The target is the putative lichenan-specific phosphotransferase enzyme IIA component: MIKMTEEMEMICFQLIANSGAAKSAYLEALELAKTGQKQAAQAKLDEAEECFVLAHQVHSELIQKEASGQQTPVSLLLMHAEDQMASVEVVQLLVRELMAVHQAK

The starting antibody Fv, numbered sequentially along each chain: VH: QVQLQQSGPRLVRPSQTLSLTCAISGDSINSIDGINNWIRQSPSRGLEWLGYTAYFDYWKNDYAVSVKSRITVNPDTSRNQFTLQLNSVTPEDTALYYCARREIEGGGDYWGQGTLVTVSS VL: QSALTQPASVSGSPGQSITISCTGTSSDIELLKFLSWYQQHPDKAPKVLLYYARNRASGVSSRFSGSKSGNTASLTISGLQAEDQADYHCSSLGLNLKWVFGGGTKLTVL

Predicted starting complex, target first:
């Protein structure tokens, strides 16, 4: 099994950390919206989107490396990083929908 | 809910090896998101990170430069624990020692209760 | 020697707001991304207040808030209370997973 380089480990940590920060900020925004704090909720949504964009930027670097023919090692760390990326995309969609429901009340 | 419980001696003689153990409950030591750390605190140095062990499909360790020549941090998956060994201690190693587990994804961390270790004759 | 610089002490009166800074070097901009704030009462382990610079940990009062700008993160405590008297630490986990701590700030409530 090919061992990950330190560069690949850092990419995976960036994916995990930015996805986690985005997810936490999305969930905080929903809690603020549920208690009527609309401006604070929007500020948290903006924070979540910033982390989401950073995660996608890091992920794009990985995709470009693979498209250029560089081998990406398969590892549990990389699979975990990809899972966290997918998870935050689902959280983003659900938070947007749930905030819209609370707005319509 | 993750909890960390420390054990080990509170008095160590100069030139001996300081050994501490941290037991984890509520999560597996080898979960891929968890970084298992030792930190110490003294009035003169404040909080000082010493090193970690973590599982990334292989066990990875890293240590603070200040102690790198004397320190080992080892996982024990069968007991769900990790240990600190600090060799050749001097009175400057007297400190309150903590273990701490950091989760990268959630940003959360969990701390043991602390063990005050005195290094003296 | 800490890579994160905090004031040694701050003070405030009950009901006021106070801010504690945590400054990295220009080469440590990534440290602010993973910055955490801790409260530590005497003889207790540190308790996390904020992570990722701004996110409150579970059960932490909204009186605690975080911000960052440039190389500096800030912890703000509004509505200061007597039980807020404690040591406050910032820390960060670098991309090399080395944990870095600030020097700590003693908050006195007068």
């Amino acid at each position: 099994m090919i061992k990950m380089t330190e560069e690949m480990e850092m990419i995976c940590f960036q994916l995990i950390a930015n996805s986690g920060a985005a997810k936490s900020a999305y969930l905080e925004a929903l809690e603020l919206a549920k208690t009527g704090q609309k401006q604070a909720a929007q500020a948290k949504l903006d924070e979540a989107e910033e982390c989401f964009v950073l995660a996608h930027q890091v992920h794009s670097e990985l995709i470009q490396k693979e498209a250029s023919g560089q081998q990406t090692p398969v590892s549990l760390l990389l699979m975990h990083a990809e899972d966290q990326m997918a998870s935050v995309e689902v959280v983003q969609l659900l938070v947007r929908e749930l905030m819209a429901v609370h707005q319509a009340k | 809910q993750v909890q960390l419980q420390q054990s080990g001696p509170r008095l160590v003689r100069p030139s001996q090896t300081l050994s501490l153990t941290c037991a984890i409950s509520g999560d597996s030591i080898n979960s891929i998101d968890g970084i298992n750390n030792w930190i110490r605190q003294s009035p003169s140095r404040g909080l000082e990170w010493l090193g970690y062990t973590a599982y990334f499909d292989y066990w990875k360790n890293d240590y603070a430069v200040s102690v790198k020549s004397r320190i080992t941090v080892n996982p024990d998956t069968s007991r769900n624990q990790f240990t600190l060994q600090l060799n050749s201690v001097t009175p400057e190693d007297t400190a309150l020692y903590y273990c701490a587990r950091r989760e990268i994804e959630g940003g959360g961390d969990y701390w043991g209760q602390g063990t005050l270790v005195t290094v003296s004759s | 020697q800490s890579a994160l610089t905090q004031p040694a002490s701050v003070s405030g009166s009950p009901g006021q707001s106070i801010t504690i800074s945590c400054t990295g070097t220009s080469s440590d901009i990534e440290l602010l991304k993973f910055l955490s704030w801790y409260q530590q009462h005497p003889d207790k382990a540190p308790k996390v207040l904020l992570y990722y610079a701004r996110n409150r940990a579970s059960g932490v009062s909204s009186r605690f808030s975080g911000s960052k700008s440039g190389n500096t993160a800030s912890l703000t405590i509004s509505g200061l209370q007597a039980e807020d008297q404690a040591d406050y630490h910032c820390s960060s986990l670098g991309l090399n997973l080395k944990w870095v701590f600030g020097g700590g700030t003693k908050l006195t409530v007068l």

Every gain, loss and neutral result below, like every structure, is computed rather than measured.

## Step 1: Light 52 and 54

Here is the prediction for light p.Tyr52Asn with light p.Arg54Gly: binding is flat. Light Tyr52 lies across target Ala17, Gly20 and Ala21, while the shorter asparagine reaches only Ala21. Glycine gives up the salt bridge from light Arg54 to target Glu47. Neither the ring nor the charge seems essential here. The starting design remains the template, the best design so far, on which the next mutations are made.

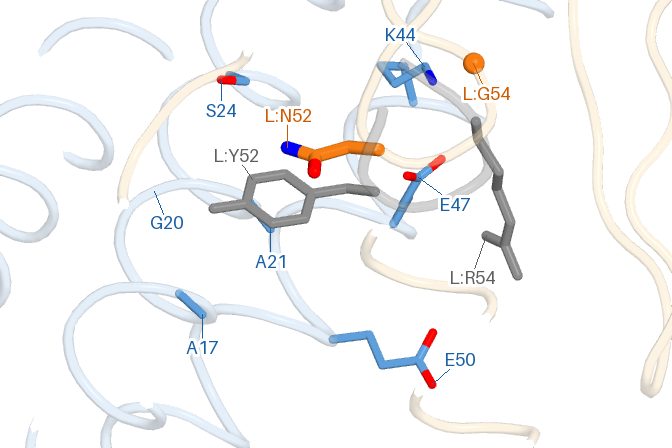
Light p.Tyr52Asn and p.Arg54Gly near target Ala17, Ala21 and Glu47, with old side chains gray, new ones orange and target residues blue. These views use one predicted model apiece and draw its polar contacts as dashes; the description keeps to bonds found in a majority of the models.

## Step 2: Light 34 and 95

In this model, light p.Phe34Leu and light p.Leu95Asn appear to leave binding no better or worse. Leucine preserves the ring's nonpolar contact with target Ala17. The polar light Asn95 stays against target Met10 but loses Gln14, apparently at little cost. The template is unchanged.

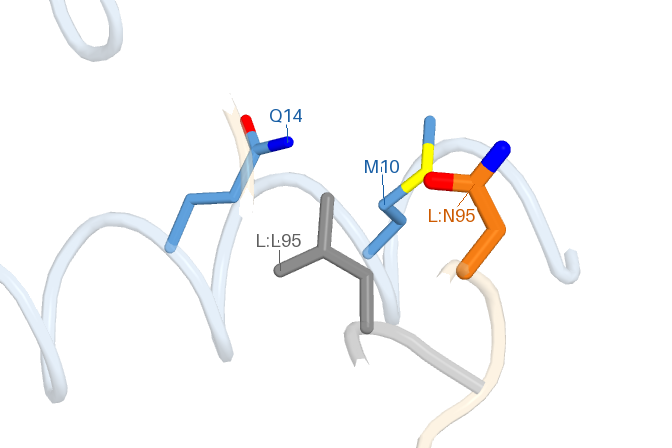
Light p.Leu95Asn beside target Met10 and Gln14.

## Step 3: Light 54 and 55

If light p.Arg54Ser and light p.Asn55Phe are tested together, they are expected to come out level with the template. Phenylalanine settles onto target Ala25 and Ser24, which asparagine only brushes. Two salt bridges disappear: light Arg54 to target Glu47, and heavy Glu105 to target Lys23. The added packing may offset them, and neither mutation is kept.

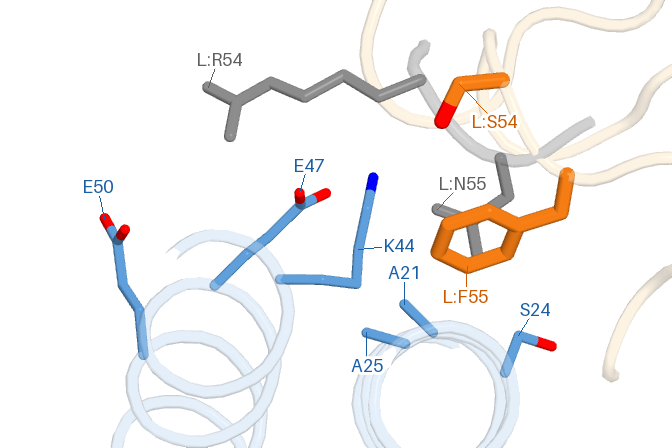
Light p.Asn55Phe and p.Arg54Ser near target Ser24, Ala25, Lys44 and Glu47.

## Step 4: Light 52 and 95

For light p.Tyr52Asn with light p.Leu95Met, the predicted effect on binding is neutral. Light Asn52 again retains only target Ala21. Light Met95 holds target Gln14 and releases Met10, the reverse of asparagine in step 2, which suggests that either contact can be spared. The template stays.

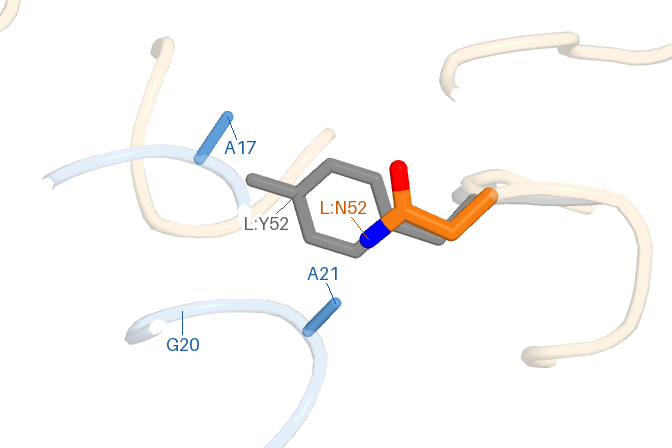
Light p.Tyr52Asn opposite target Ala17, Gly20 and Ala21.

## Step 5: Heavy 105 and light 56

Once heavy p.Glu105Trp and light p.Arg56Asn are made, the binder is predicted to grip about as tightly as the template does. Tryptophan keeps glutamate's contacts with target Ile16 and Gln84 and spreads over Ser19, Gly20 and Lys23, but cannot form the salt bridge to that lysine. The light mutation removes another bridge, to target Glu28. Wider coverage may simply balance the lost charge pairs, and both mutations are dropped.

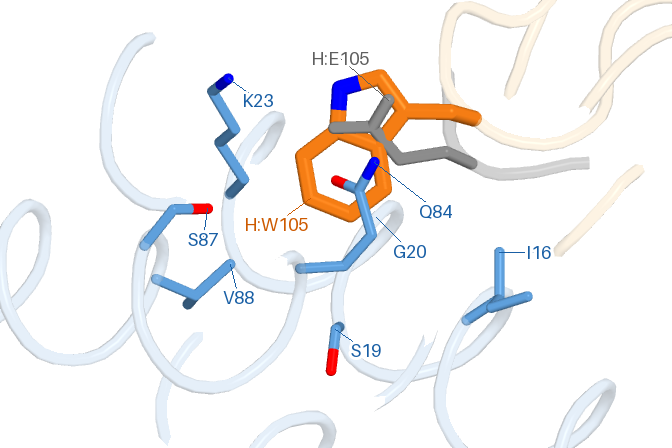
Heavy p.Glu105Trp among target Ile16, Ser19, Gly20, Lys23 and Gln84.

## Step 6: Heavy 33 and 58

For heavy p.Asp33Asn with heavy p.Tyr58Arg, the computed call is that binding is flat. Heavy Tyr58 rests on target Lys3 and hydrogen-bonds to Glu9, whereas arginine only grazes Glu9. Heavy Asn33 and Glu105 both gain hydrogen bonds to target His80, though Glu105 loses its bridge to target Lys23. Heavy Asp57 also meets target Ser75. These gains could mask a cost of losing the tyrosine. The template stands.

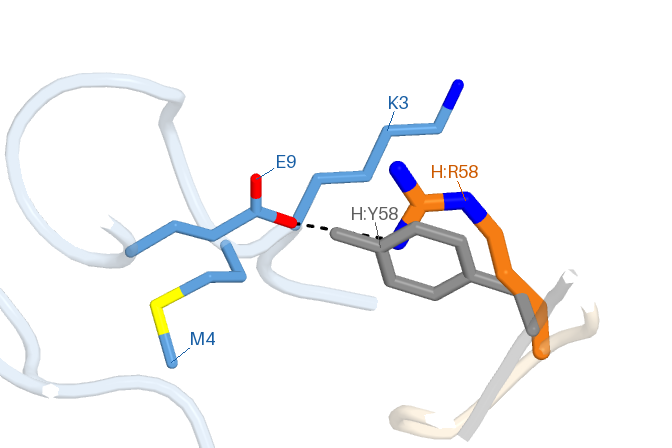
Heavy p.Tyr58Arg near target Lys3, Met4 and Glu9.

## Step 7: Heavy 56 and light 33

In this model, heavy p.Phe56Ile and light p.Lys33Val appear to make the antibody better at binding. Isoleucine keeps the contacts with target Phe13 and Leu77 and adds Glu9. Nearby, heavy Asp57 gains target Ser75, while heavy Lys60 stops packing against target Glu9 but retains their salt bridge. Light Val33, like the lysine before it, only skims the target around Asn18. A branched aliphatic side chain may fit the Phe13 patch better than a ring, but the two effects cannot be separated. Both mutations enter the template.

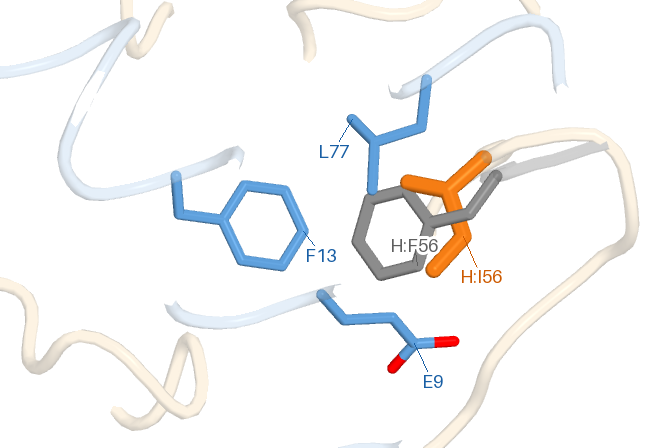
Heavy p.Phe56Ile against target Glu9, Phe13 and Leu77.

## Step 8: Heavy 60 and light 95

If heavy p.Lys60Tyr and light p.Leu95Trp are tested, they are expected to fall far behind the template. No reliable bound arrangement emerges, so only the old contacts offer clues. Tyrosine cannot replace the salt bridge from heavy Lys60 to target Glu9. Tryptophan may be too bulky beside target Met10 and Gln14, where asparagine and methionine are tolerated. Either could be responsible, and both are discarded.

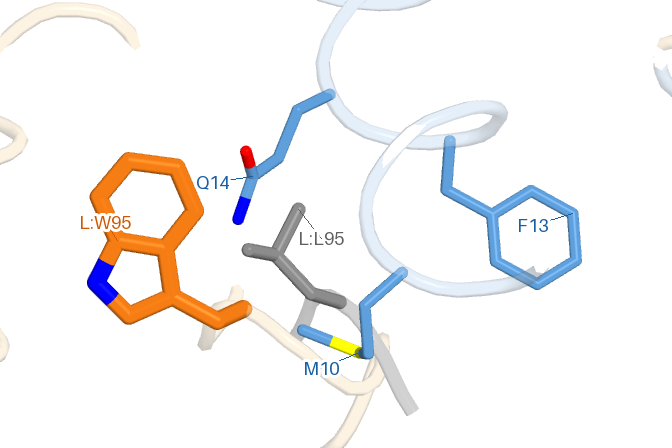
Light p.Leu95Trp with target Met10, Phe13 and Gln14.

## Step 9: Heavy 58 and light 97

The pairing of heavy p.Tyr58Asn and light p.Leu97Val is computed to be unfavorable. Asparagine, probably too short, loses the tyrosine's contact with target Lys3 and its hydrogen bond to Glu9. Light Val97 still meets target Phe13, but light Leu95 leaves target Met10 and Gln14, and heavy Asp57 leaves target Leu76. New contacts, including hydrogen bonds to target Ser75 and His80, apparently fail to compensate. Neither mutation is kept.

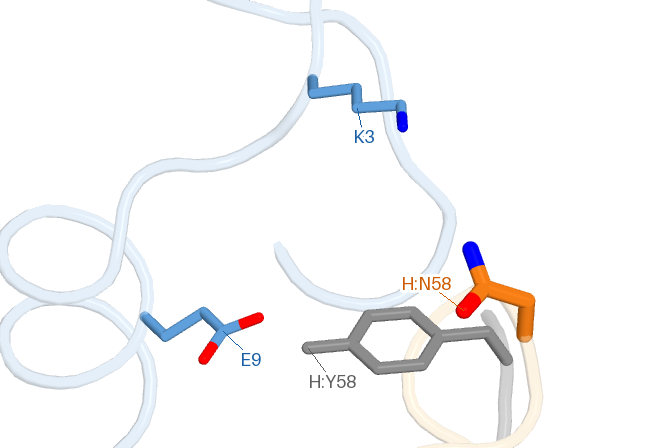
Heavy p.Tyr58Asn near target Lys3 and Glu9.

## Step 10: Heavy 55 and light 54

Once heavy p.Tyr55Val and light p.Arg54Lys are made, the predicted grip is looser than the template's. Lysine keeps the charge but loses the bridge to target Glu47, a loss tolerated in steps 1 and 3. Heavy Tyr55 hardly reaches target Leu76, and valine makes no stable contact. Yet heavy Tyr58 loses its hydrogen bond to target Glu9, and heavy Asp57 trades its contact with target Leu76 for a hydrogen bond to the Leu77 backbone. The ring may therefore help position its own loop, CDR-H2. The template is retained.

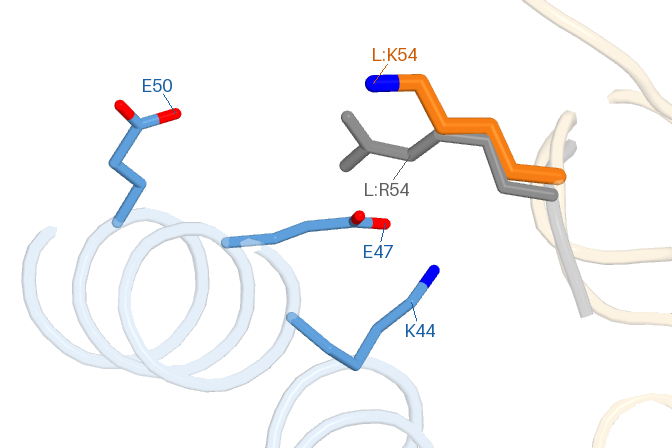
Light p.Arg54Lys near target Lys44, Glu47 and Glu50.

## Step 11: Heavy 32 and light 96

Here is the prediction for heavy p.Ile32Leu with light p.Asn96Gly: binding is up. Leucine keeps target Leu76 and His80 but lets go of Leu77. Light Gly96 just brushes target Glu6, where asparagine has no lasting contact.

Elsewhere, light Phe34 gains target Met10 and Phe13, and heavy Lys60 again lies against target Glu9, while light Tyr52 withdraws from target Gly20 and Ala21. Glycine's flexible backbone or leucine's different branching may let the binder reseat along this helix. Both mutations are carried forward.

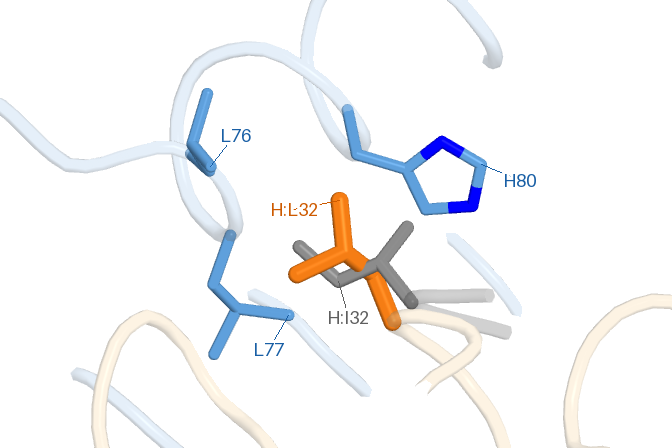
Heavy p.Ile32Leu beside target Leu76, Leu77 and His80.

## Step 12: Light 34 and 54

In this model, light p.Phe34Tyr and light p.Arg54Ser appear to leave the antibody much worse at binding. Light Phe34 now touches target Met10, Phe13, Gln14 and Ala17, and tyrosine keeps only Ala17. Its hydroxyl may be hard to fit into a snug, largely nonpolar site. Serine also removes the salt bridge that light Arg54 now makes with target Glu50, so the cause is ambiguous. The pair is rejected.

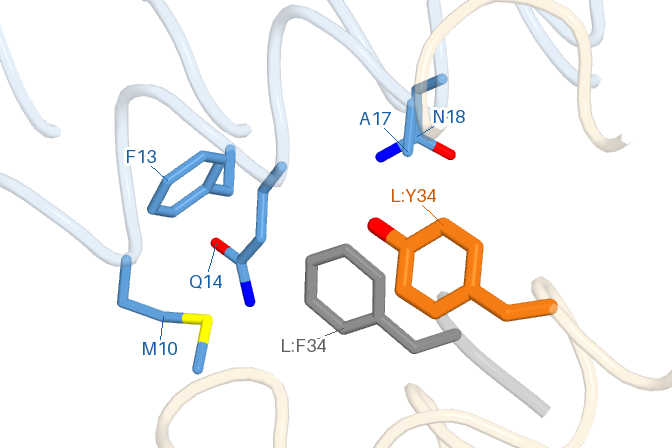
Light p.Phe34Tyr facing target Met10, Phe13, Gln14 and Ala17.

## Step 13: Heavy 60 and light 52

Put to the test, heavy p.Lys60Asn with light p.Tyr52Phe is expected to trail the template by a wide margin. Heavy Lys60 bridges target Glu6 and Glu9, and the short, neutral asparagine reaches neither. Target Glu9 also loses its contact with heavy Ile56 and its hydrogen bond to heavy Tyr58, and the bridge from heavy Glu105 to target Lys23 breaks. Light Phe52 keeps target Ala17 and adds Gly20 and Ala21. Taken with step 8, this makes the missing lysine the likelier cause. The template stays.

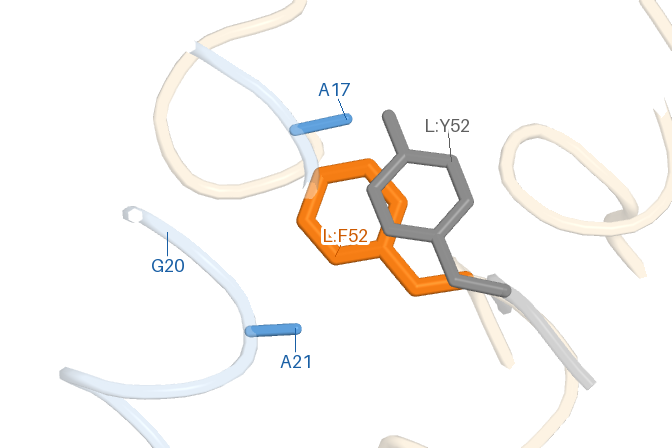
Light p.Tyr52Phe over target Ala17, Gly20 and Ala21.

## Step 14: Light 53 and 94

For light p.Ala53Ile with light p.Gly94Met, the predicted effect on binding is favorable. Neither residue at light 53 contacts the target consistently, and methionine at light 94, like glycine, only grazes target Met10. The contacts do not explain the gain. Both mutations join the template.

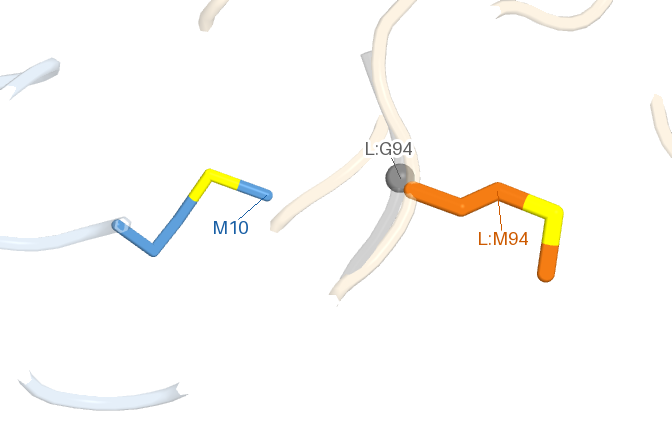
Light p.Gly94Met near target Met10.

## Step 15: Heavy 104 and light 55

With heavy p.Ile104Val and light p.Asn55Phe in place, the modelled grip is about as tight as the template's. Valine, one carbon smaller, still covers target Phe13, Ile16 and Ala17. Light Phe55 lies against target Ala21, Glu47 and Cys51, in an area that asparagine scarcely reaches. As in step 3, extra contact here comes with no net gain, and the pair is left out.

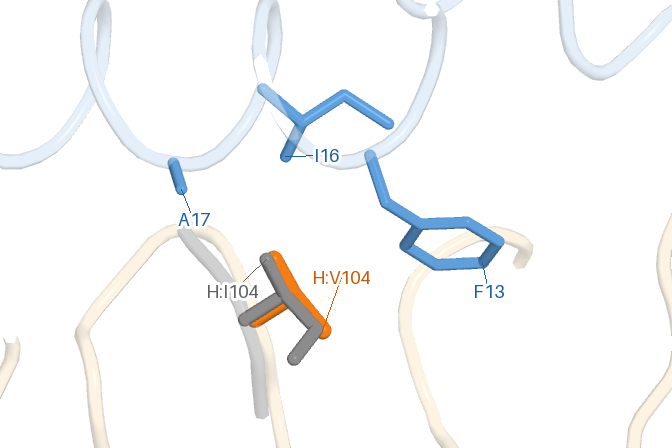
Heavy p.Ile104Val against target Phe13, Ile16 and Ala17.

## Step 16: Heavy 104 and light 34

For heavy p.Ile104Val with light p.Phe34Tyr, the computed call is that binding is sharply down. Valine again preserves the isoleucine's contacts. Light Tyr34 holds target Met10 and Gln14 but loses Phe13 and Ala17, and light Leu95 leaves target Glu7. Since valine is tolerated in step 15, the hydroxyl is the likely culprit: here, as in step 12, the ring parts from target Phe13. Neither mutation is adopted.

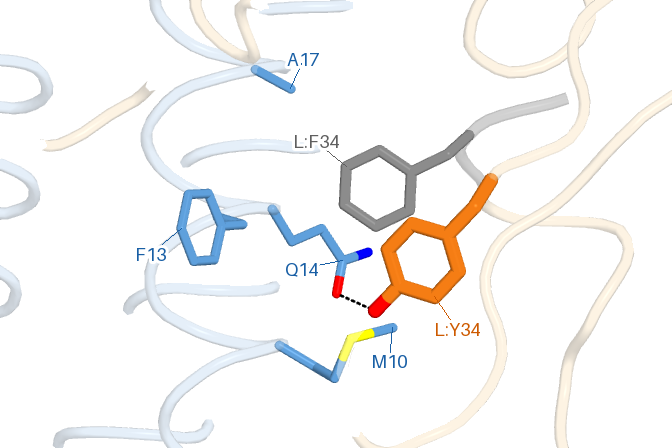
Light p.Phe34Tyr beside target Met10, Phe13, Gln14 and Ala17.

## Step 17: Heavy 55 and light 52

In this model, heavy p.Tyr55Leu and light p.Tyr52Phe appear to make binding far worse. Light Phe52 keeps target Ala17 and adds Ala21. Leucine loses only a marginal contact with target Leu76, but heavy Asp57 also leaves that residue, and heavy Tyr58 loses both target Lys3 and its hydrogen bond to Glu9. The echo of step 10 supports a structural role for heavy Tyr55, although light p.Tyr52Phe, present in two large losses, cannot be cleared. The template is unchanged.

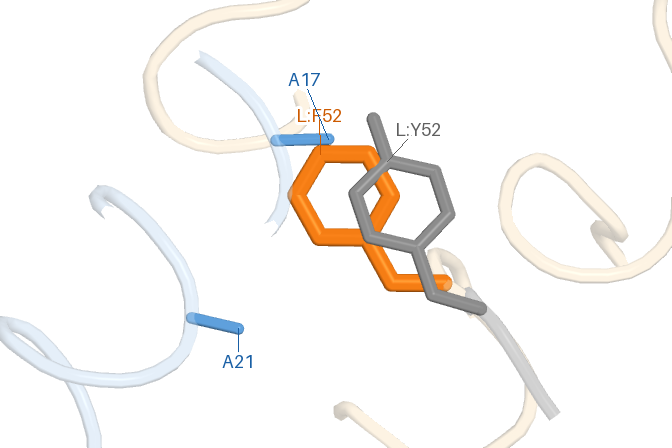
Light p.Tyr52Phe near target Ala17 and Ala21.

## Step 18: Heavy 104 and light 30

If heavy p.Ile104Val and light p.Glu30Gly are tested, they are expected to come out level with the template. Valine once more covers target Phe13, Ile16 and Ala17. Light 30 exchanges a faint contact with target Gln14 for one with Met10, and light Ile29 moves against that methionine. The glutamate seems dispensable, but neither mutation is kept.

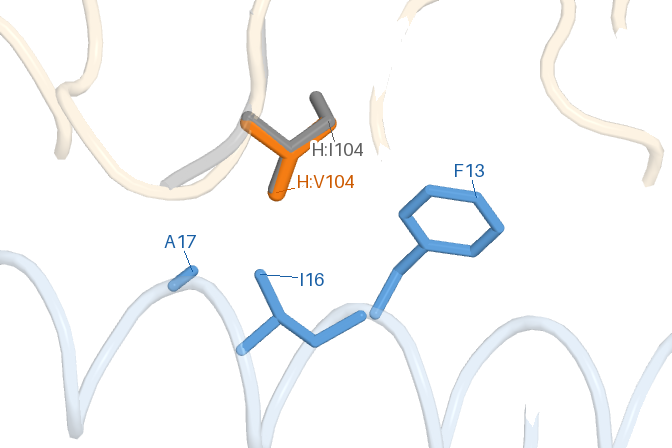
Heavy p.Ile104Val with target Phe13, Ile16 and Ala17.

## The resulting design

The best design is the template from step 14, carrying heavy p.Ile32Leu and p.Phe56Ile with light p.Lys33Val, p.Ala53Ile, p.Gly94Met and p.Asn96Gly. It is predicted to bind far better than the starting antibody, with moderate confidence in the modelled interface.

Its sequence: VH: QVQLQQSGPRLVRPSQTLSLTCAISGDSINSLDGINNWIRQSPSRGLEWLGYTAYIDYWKNDYAVSVKSRITVNPDTSRNQFTLQLNSVTPEDTALYYCARREIEGGGDYWGQGTLVTVSS VL: QSALTQPASVSGSPGQSITISCTGTSSDIELLVFLSWYQQHPDKAPKVLLYYIRNRASGVSSRFSGSKSGNTASLTISGLQAEDQADYHCSSLMLGLKWVFGGGTKLTVL

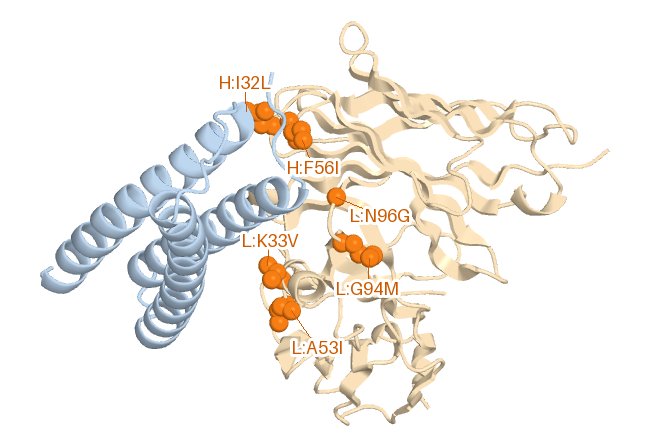
The whole final complex, with the target pale blue, the binder pale orange and side chains that differ from the start as orange spheres.

## What this target wants from a binder

The predictions favor nonpolar side chains around target Phe13: isoleucine at heavy 56, isoleucine or valine at heavy 104, leucine at light 97 and phenylalanine at light 34. Heavy Leu32 extends this surface to target Leu76 and His80. Alongside it, they favor lysine at heavy 60 to pair with target Glu6 and Glu9, and tyrosine at heavy 58 to hydrogen-bond to that same Glu9, probably supported by heavy Tyr55.

Light Val33, Ile53, Met94 and Gly96 belong to favorable pairs despite little direct contact, and their individual contributions are unknown. Extra aromatic bulk at light 55 or heavy 105 brings no predicted gain in the pairs tried, and the salt bridges to target Lys23, Glu28 and Glu47 appear negotiable.

Although all the evidence comes from paired mutations, the predictions argue most consistently against adding a hydroxyl to light Phe34, removing the charge of heavy Lys60, or replacing heavy Tyr55 with an aliphatic side chain.